Mutating a nanobody against a SAM-dependent methyltransferase

The target is a SAM-dependent methyltransferase from Peptoniphilaceae, possibly a single domain of it: MDYQIYFIPTPIGNLEDMTIRAINTLKKVDIIACEDTRESKKLLDYYEINKPLTSYHKFNETSKSIEIIENVKEGKTYGVITDQGMPGISDPGHILIKQCIEENVSYTILPT

The starting nanobody, numbered sequentially rather than by an antibody scheme: EVQLVESGGGLVQAGGSLRLSCVASGITISGRLMAWYRQPPGNERDWVATIWKGKTYYADSVKGRFTVSRDNAKNTLYLQMNSLEPEDTATYYCWDNKLEIWGQGTLVTVSS

The predicted pose of the binder on its target:
């Protein structure tokens, strides 16, 4: 894995548009963060992606970002599924991306 | 049934101190990622502090004034608040990250 965190910008309801690269990345990461774990599990099961899921959304993003950053420093890799409604995936104001910059954590945003 | 019950809020003058408690039932809080959030009147709920893996984390606005801790024997999370300012006026909520549950909140009012 070339990065500690992989952002996958795709709506939950549009998993048919998920690239082969995104699917293969999610099969390789240790943990998948997504807004709705129950909805995402149904669709990820369809792709045979059997990974632990954790919630990540605007309400918990500060506490969850702390957990994610500490876990990647311990050697875990994350796939973070973002929907099209999330503000500024490439914006330095995004809490998790800001934490990656401050903590020198490697991340990438996969193409759609 | 898992419950978080906050207490210890009240009216305090600026410069004063309060200690908030969050008593958990139905879970053992030892080792869990737990947090305090607050909601100022007419505003969104804001992150205050987190405790996990023997580490504590604080919002910049409360660093040096607030201390989060826990007593595993009492199954209780604490927030010690010192040097209180009128801007600290809010309802304070205890949060468990894994279950994504809140307590009912305890009101802190800081008068000038």
């Amino acid at each position: 894995m070339d990065y500690q965190i992989y952002f996958i910008p795709t709506p939950i309801g549009n998993l048919e548009d998920m690239t082969i690269r995104a699917i293969n990345t999610l099969k390789k990461v240790d943990i998948i963060a997504c807004e709705d774990t129950r909805e995402s599990k149904k669709l990820l099961d369809y792709y045979e992606i059997n990974k632990p899921l954790t919630s990540y959304h605007k309400f918990n993003e500060t506490s969850k970002s702390i957990e994610i950053i500490e876990n990647v420093k311990e050697g875990k890799t994350y796939g973070v599924i973002t929907d099209q409604g999330m503000p500024g995936i490439s914006d330095p104001g995004h809490i998790l991306i800001k934490q990656c910059i401050e903590e020198n954590v490697s991340y990438t945003i996969l193409p759609t | 049934e898992v419950q978080l019950v906050e207490s210890g809020g009240g009216l305090v003058q600026a410069g004063g101190s309060l200690r908030l408690s969050c008593v958990a039932s139905g879970i053992t809080i030892s080792g869990r990622l737990m947090a305090w959030y607050r909601q100022p009147p007419g505003n969104e709920r804001d992150w205050v502090a987190t405790i996990w893996k023997g580490k504590t984390y604080y919002a910049d606005s409360v660093k040096g004034r607030f201390t989060v801790s826990r007593d595993n024997a009492k199954n209780t999370l604490y927030l010690q608040m010192n040097s209180l300012e009128p801007e600290d006026t809010a309802t304070y909520y205890c949060w468990d990250n894994k279950l994504e549950i809140w307590g009912q909140g305890t009101l802190v009012t800081v008068s000038s």

All structures and binding outcomes here are computed predictions, and none has been measured.

Round 1 changes the nanobody's tryptophan 52 to phenylalanine, in the CDR2 loop. The starting design, our baseline, cannot be placed reliably on the target, so Trp52 has no known contacts. The mutation is predicted to be neutral and is not kept. The smaller ring leaves the placement uncertain.

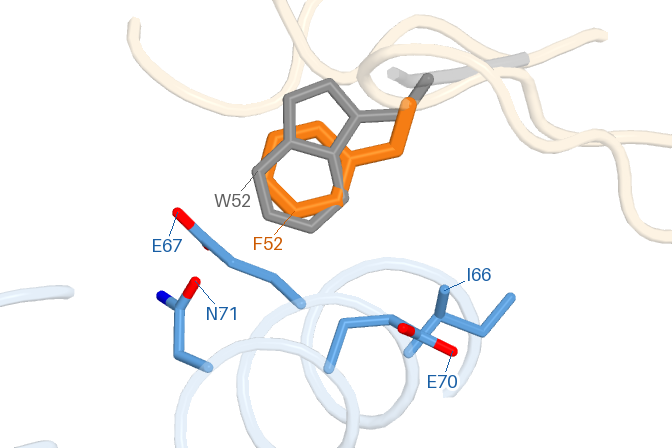
Tryptophan 52 to phenylalanine with target Ile66, Glu67, Glu70 and Asn71, showing the old side chain in gray, the new in orange and target residues in blue. Each close-up shows one of several predicted models, with close polar atoms joined by dashes; a bond that most other predictions lack is treated as absent in the text.

Round 2 combines lysine 53 to asparagine and lysine 55 to arginine in CDR2 with glutamate 100 to tyrosine in CDR3. None of the old residues has an established partner. The combination underperforms in silico and is dropped. No dependable pose emerges, and the loss cannot be assigned to any one mutation.

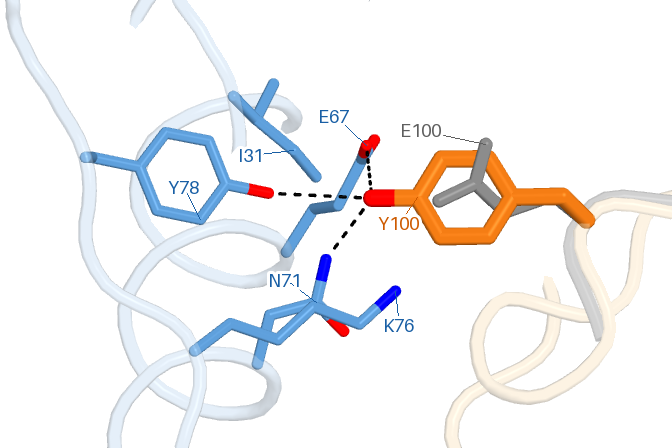
Glutamate 100 to tyrosine with target Ile31, Glu67, Asn71, Lys76 and Tyr78, the old binder overlaid on the new pose.

Round 3 takes asparagine 97 to arginine in CDR3, where contacts are likewise undefined. The calculation disfavors it, so Asn97 stays. Arginine adds length and positive charge, but without a trustworthy pose we cannot say which matters.

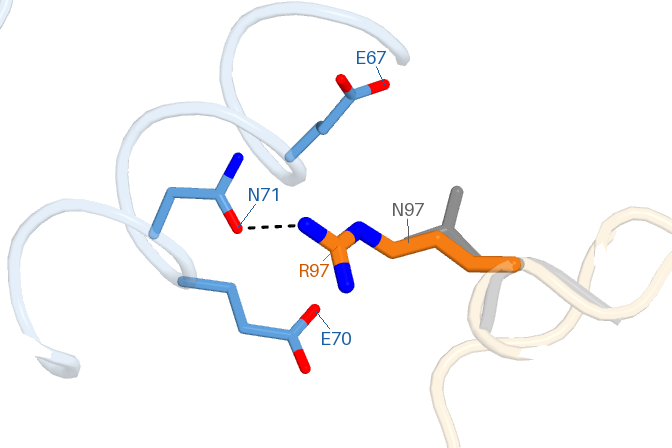
Asparagine 97 to arginine with target Glu67, Glu70 and Asn71, the old binder overlaid on the new pose.

Round 4 moves to CDR1, changing leucine 33 to asparagine. What the leucine touches is unknown. This exchange of a hydrophobic side chain for a polar one is predicted to be neutral. The nanobody remains unsettled, and the baseline stands.

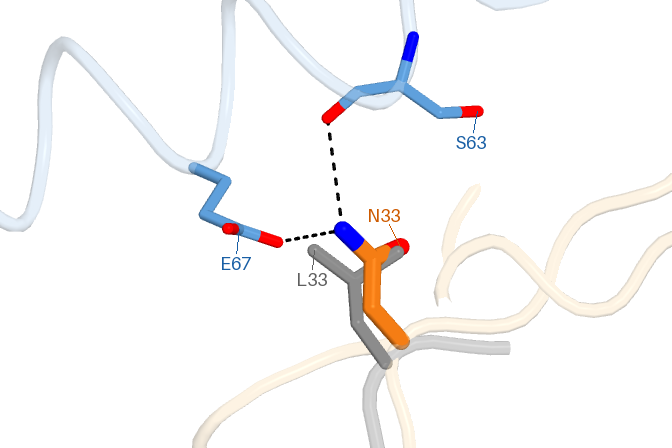
Leucine 33 to asparagine with target Ser63 and Glu67.

Round 5 joins leucine 33 to lysine with two CDR2 mutations, threonine 50 to asparagine and tryptophan 52 to phenylalanine, all at positions without assignable contacts. The set is predicted to be deleterious and is discarded. Phe52 was neutral alone, which casts suspicion on the other two or on the combination, but there is no reliable structure to consult.

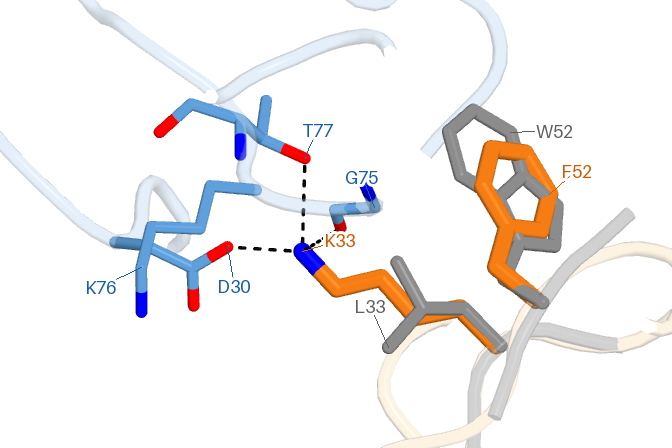
Tryptophan 52 to phenylalanine and leucine 33 to lysine with target Asp30, Gly75, Lys76 and Thr77, the old binder overlaid on the new pose.

Round 6 changes glutamate 100 to glycine, removing an acidic side chain with no identified partner. The variant underperforms in silico, and Glu100 is retained. Glycine also loosens the backbone, but the pose is too uncertain to explain the result.

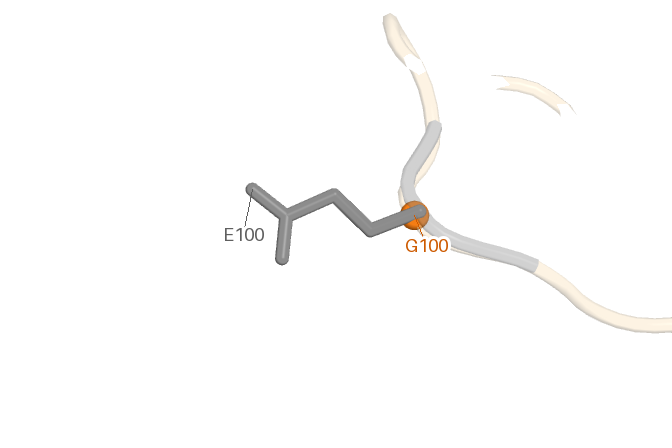
Glutamate 100 to glycine, with no target residue near enough to draw.

Round 7 changes tyrosine 57 to tryptophan in CDR2. The tyrosine has no dependable contacts either. The mutation is favored by the calculation and becomes the baseline. The nanobody now takes a defined position, with Trp57 lying against Ile66 and Glu70 on a target helix. These residues are about a turn apart, and the broad indole ring probably covers both the hydrophobic isoleucine and the carbon stem of the glutamate.

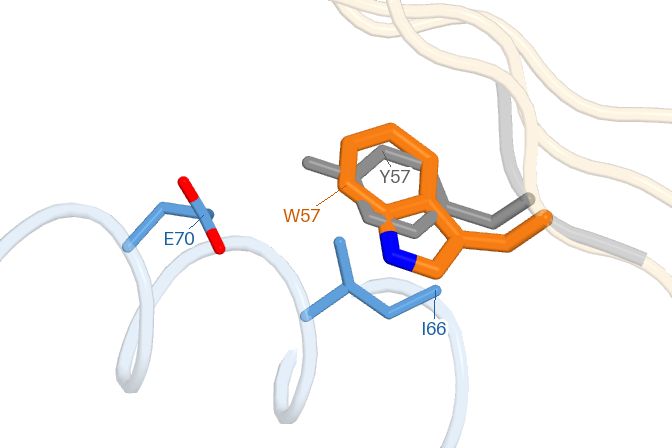
Tyrosine 57 to tryptophan with target Ile66 and Glu70.

Round 8 tries tryptophan 52 to tyrosine. In the baseline, Trp52 rests against the target's Glu67 and Glu70. The predicted effect is neutral, and the mutation is not adopted. Tyr52 keeps that packing and adds a hydrogen bond to target Asn71. The nanobody's Lys53 also bonds to Asn71, and its Leu33 reaches target Ser63 and Ile66. However, nanobody Glu44 loses a salt bridge to target Lys58, and nanobody Trp47 leaves Ile66. The gains and losses may simply cancel.

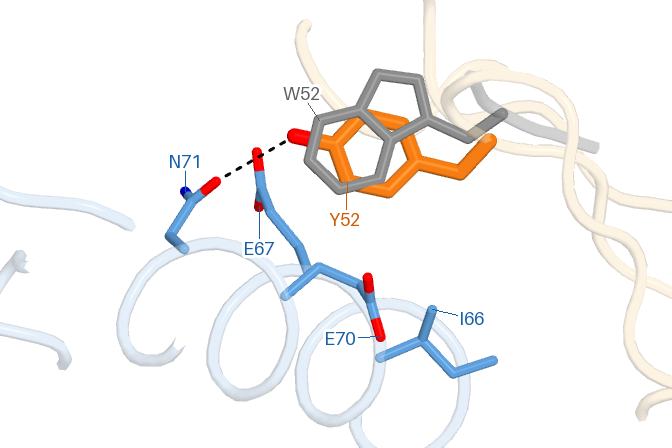
Tryptophan 52 to tyrosine with target Ile66, Glu67, Glu70 and Asn71.

Round 9 shortens leucine 99 to alanine in CDR3. The leucine makes no lasting contact with the target. The calculation is indifferent, and the baseline is unchanged. Alanine makes no steady contact either, suggesting that this side chain contributes little to the interface.

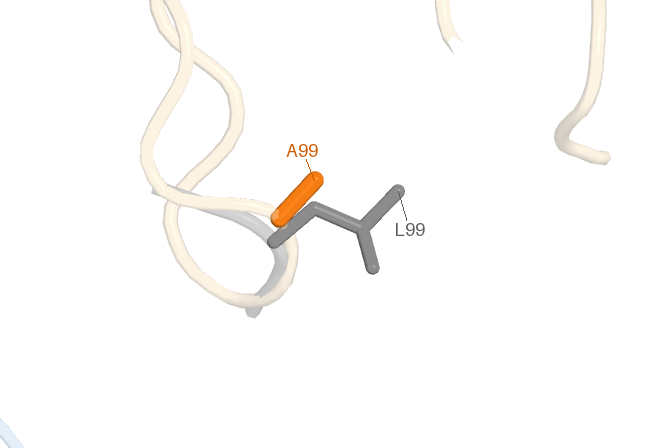
Leucine 99 to alanine, with no target residue near enough to draw.

Round 10 revisits asparagine 97 to arginine, now that Asn97 is modelled with a hydrogen bond to target Glu67. The mutation is predicted to be strongly deleterious and is rejected. The defined pose disappears. Although arginine could in principle pair with a glutamate, it is probably too long for a site that suits a short amide.

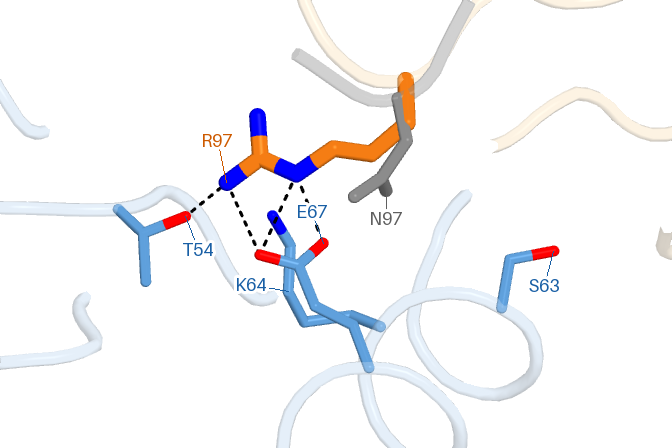
Asparagine 97 to arginine with target Thr54, Ser63, Lys64 and Glu67.

Round 11 combines leucine 33 to proline, lysine 98 to aspartate and leucine 99 to alanine. Leu33 leans on target Glu67, while Lys98 and Leu99 in CDR3 have no steady partners. The variant outperforms the baseline in silico, and all three mutations carry forward. Pro33 only grazes Glu67, and Ala99 remains unengaged. Asp98 forms a salt bridge with target Lys64, though it also sits near the like charge of Glu67. Target Ser63 loses its hydrogen bond to nanobody Tyr37 but gains bonds to nanobody Thr50 and Asn97, the latter reaching both its side chain and backbone. The salt bridge and the reorganized bonding are plausible reasons for the gain, but neither Pro33 nor Asp98 is tested alone against this baseline, so neither can claim it.

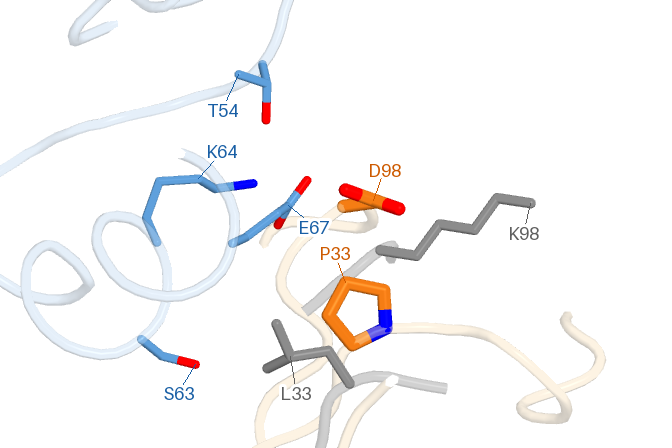
Leucine 33 to proline and lysine 98 to aspartate with target Thr54, Ser63, Lys64 and Glu67.

Round 12 changes lysine 55 to tyrosine. The nanobody's Lys55 forms a salt bridge with target Glu70. The calculation strongly disfavors the swap, so the lysine stays. With tyrosine, the nanobody can no longer be placed reliably. A neutral ring cannot replace the charge pair, which likely helps hold CDR2 against this acidic stretch of helix.

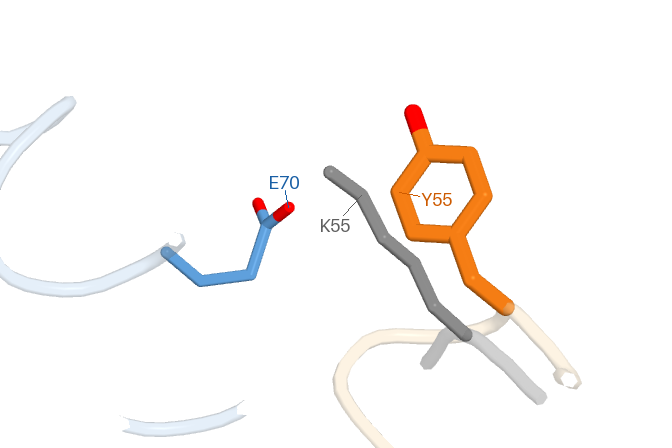
Lysine 55 to tyrosine with target Glu70.

Round 13 changes proline 33 to serine, where the proline just brushes target Glu67. The serine version underperforms in silico and is set aside. It makes only glancing contact with target Ser63 and Glu67, so the contacts do not explain the loss. Proline's restricted backbone may help shape this end of CDR1.

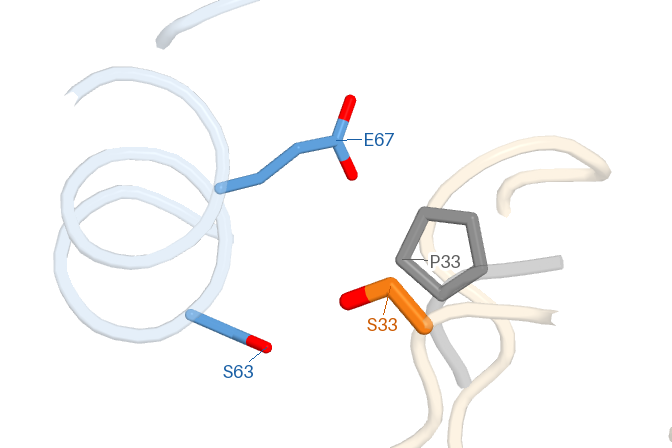
Proline 33 to serine with target Ser63 and Glu67.

Round 14 changes tryptophan 57 to histidine, replacing the ring that spans target Ile66 and Glu70. This is predicted to be deleterious, and Trp57 remains. Histidine keeps Ile66 but misses Glu70, and new packing between nanobody Lys53 and target Glu74 does not make up the difference. Since tyrosine also fares worse than tryptophan here, the position appears to need a large ring surface.

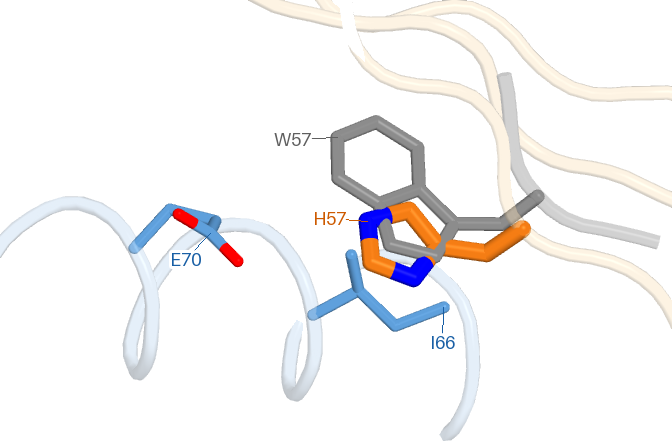
Tryptophan 57 to histidine with target Ile66 and Glu70.

Round 15 returns to tryptophan 52 to tyrosine. In the current baseline, Trp52 touches target Glu67, Glu70 and Asn71. The calculation favors the mutation, and it joins the baseline. Tyr52 preserves this packing and hydrogen-bonds to Asn71, while nanobody Lys53 settles against target Glu74. Unlike in round 8, no contacts are lost elsewhere, which may let the hydroxyl's bond count as a net gain. A mutation's value can depend on the rest of the sequence.

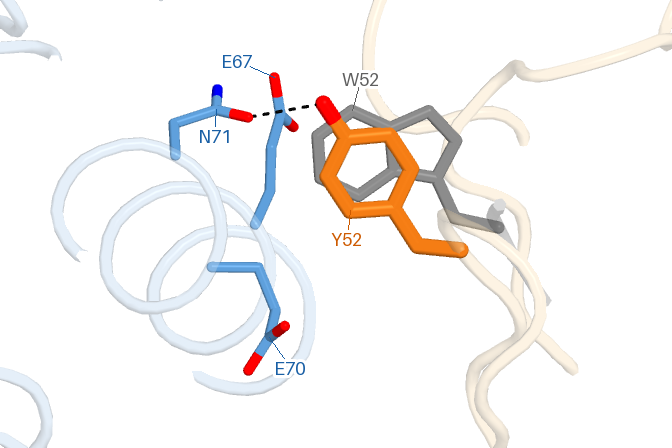
Tryptophan 52 to tyrosine with target Glu67, Glu70 and Asn71.

Round 16 combines tyrosine 52 to isoleucine, tryptophan 57 to glutamine and glutamate 100 to glycine. Tyr52 covers target Glu67, Glu70 and Asn71 and bonds to Asn71, Trp57 covers Ile66 and Glu70, and Glu100 packs against and hydrogen-bonds to Ser55 on a target strand. The variant underperforms by a wide margin in silico and is not kept. Ile52 reaches only Ile66 and Glu67, Gln57 only Ile66, and Gly100 has no steady partner. Nanobody Lys53 also loses its hold on Asn71 and Glu74. The loss of aromatic coverage and hydrogen bonds probably adds up, though the individual shares cannot be separated.

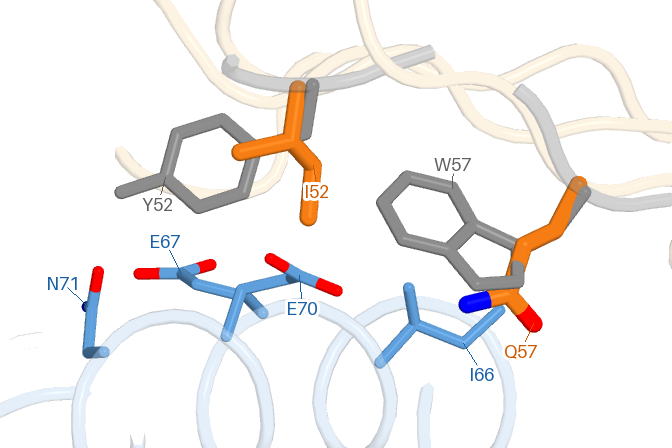
Tyrosine 52 to isoleucine and tryptophan 57 to glutamine with target Ile66, Glu67, Glu70 and Asn71.

The best design is the one from round 15, carrying Pro33, Tyr52, Trp57, Asp98 and Ala99. It is predicted to be far better than the start, with moderate confidence in the modelled interface.

Its sequence is: EVQLVESGGGLVQAGGSLRLSCVASGITISGRPMAWYRQPPGNERDWVATIYKGKTWYADSVKGRFTVSRDNAKNTLYLQMNSLEPEDTATYYCWDNDAEIWGQGTLVTVSS

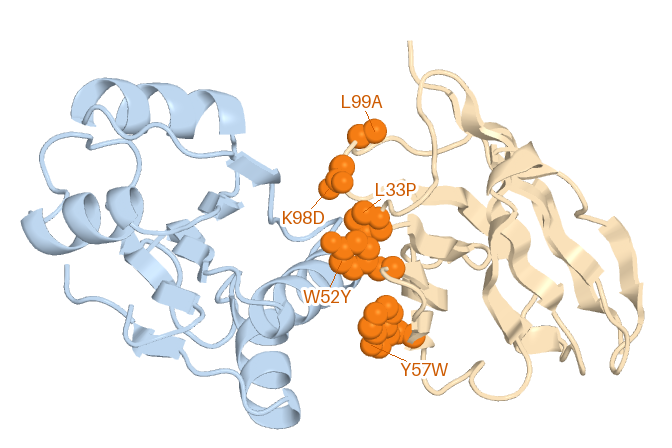
The whole final complex, with the target in pale blue, the nanobody in pale orange and side chains that differ from the start as orange spheres.

The predictions favor a binder that covers the target helix from Thr62 to Glu74. In CDR2, they favor tryptophan at 57 across target Ile66 and Glu70, and tyrosine at 52 to combine packing with a bond to Asn71. Lysine at 55 pairs with target Glu70, and lysine at 53 bonds to Asn71 and forms a salt bridge with Glu74.

Around target Ser63, the model favors short polar side chains: the nanobody's Thr50 and Asn97, the latter also bonding to Glu67. Nanobody Asp98 complements target Lys64, and Glu100 bonds to target Ser55. Proline is preferred to serine at 33, while 99 accepts leucine or alanine. The nanobody's Tyr37, Trp47 and Trp95 add packing on target Ser63, Thr62 with Ile66, and Asn60 respectively, though none is varied here.

The calculations argue against smaller rings at 57, tyrosine in place of the charge at 55, arginine at 97 and glycine at 100. Even beside the target's glutamates, a positive charge appears useful only where the side chain fits.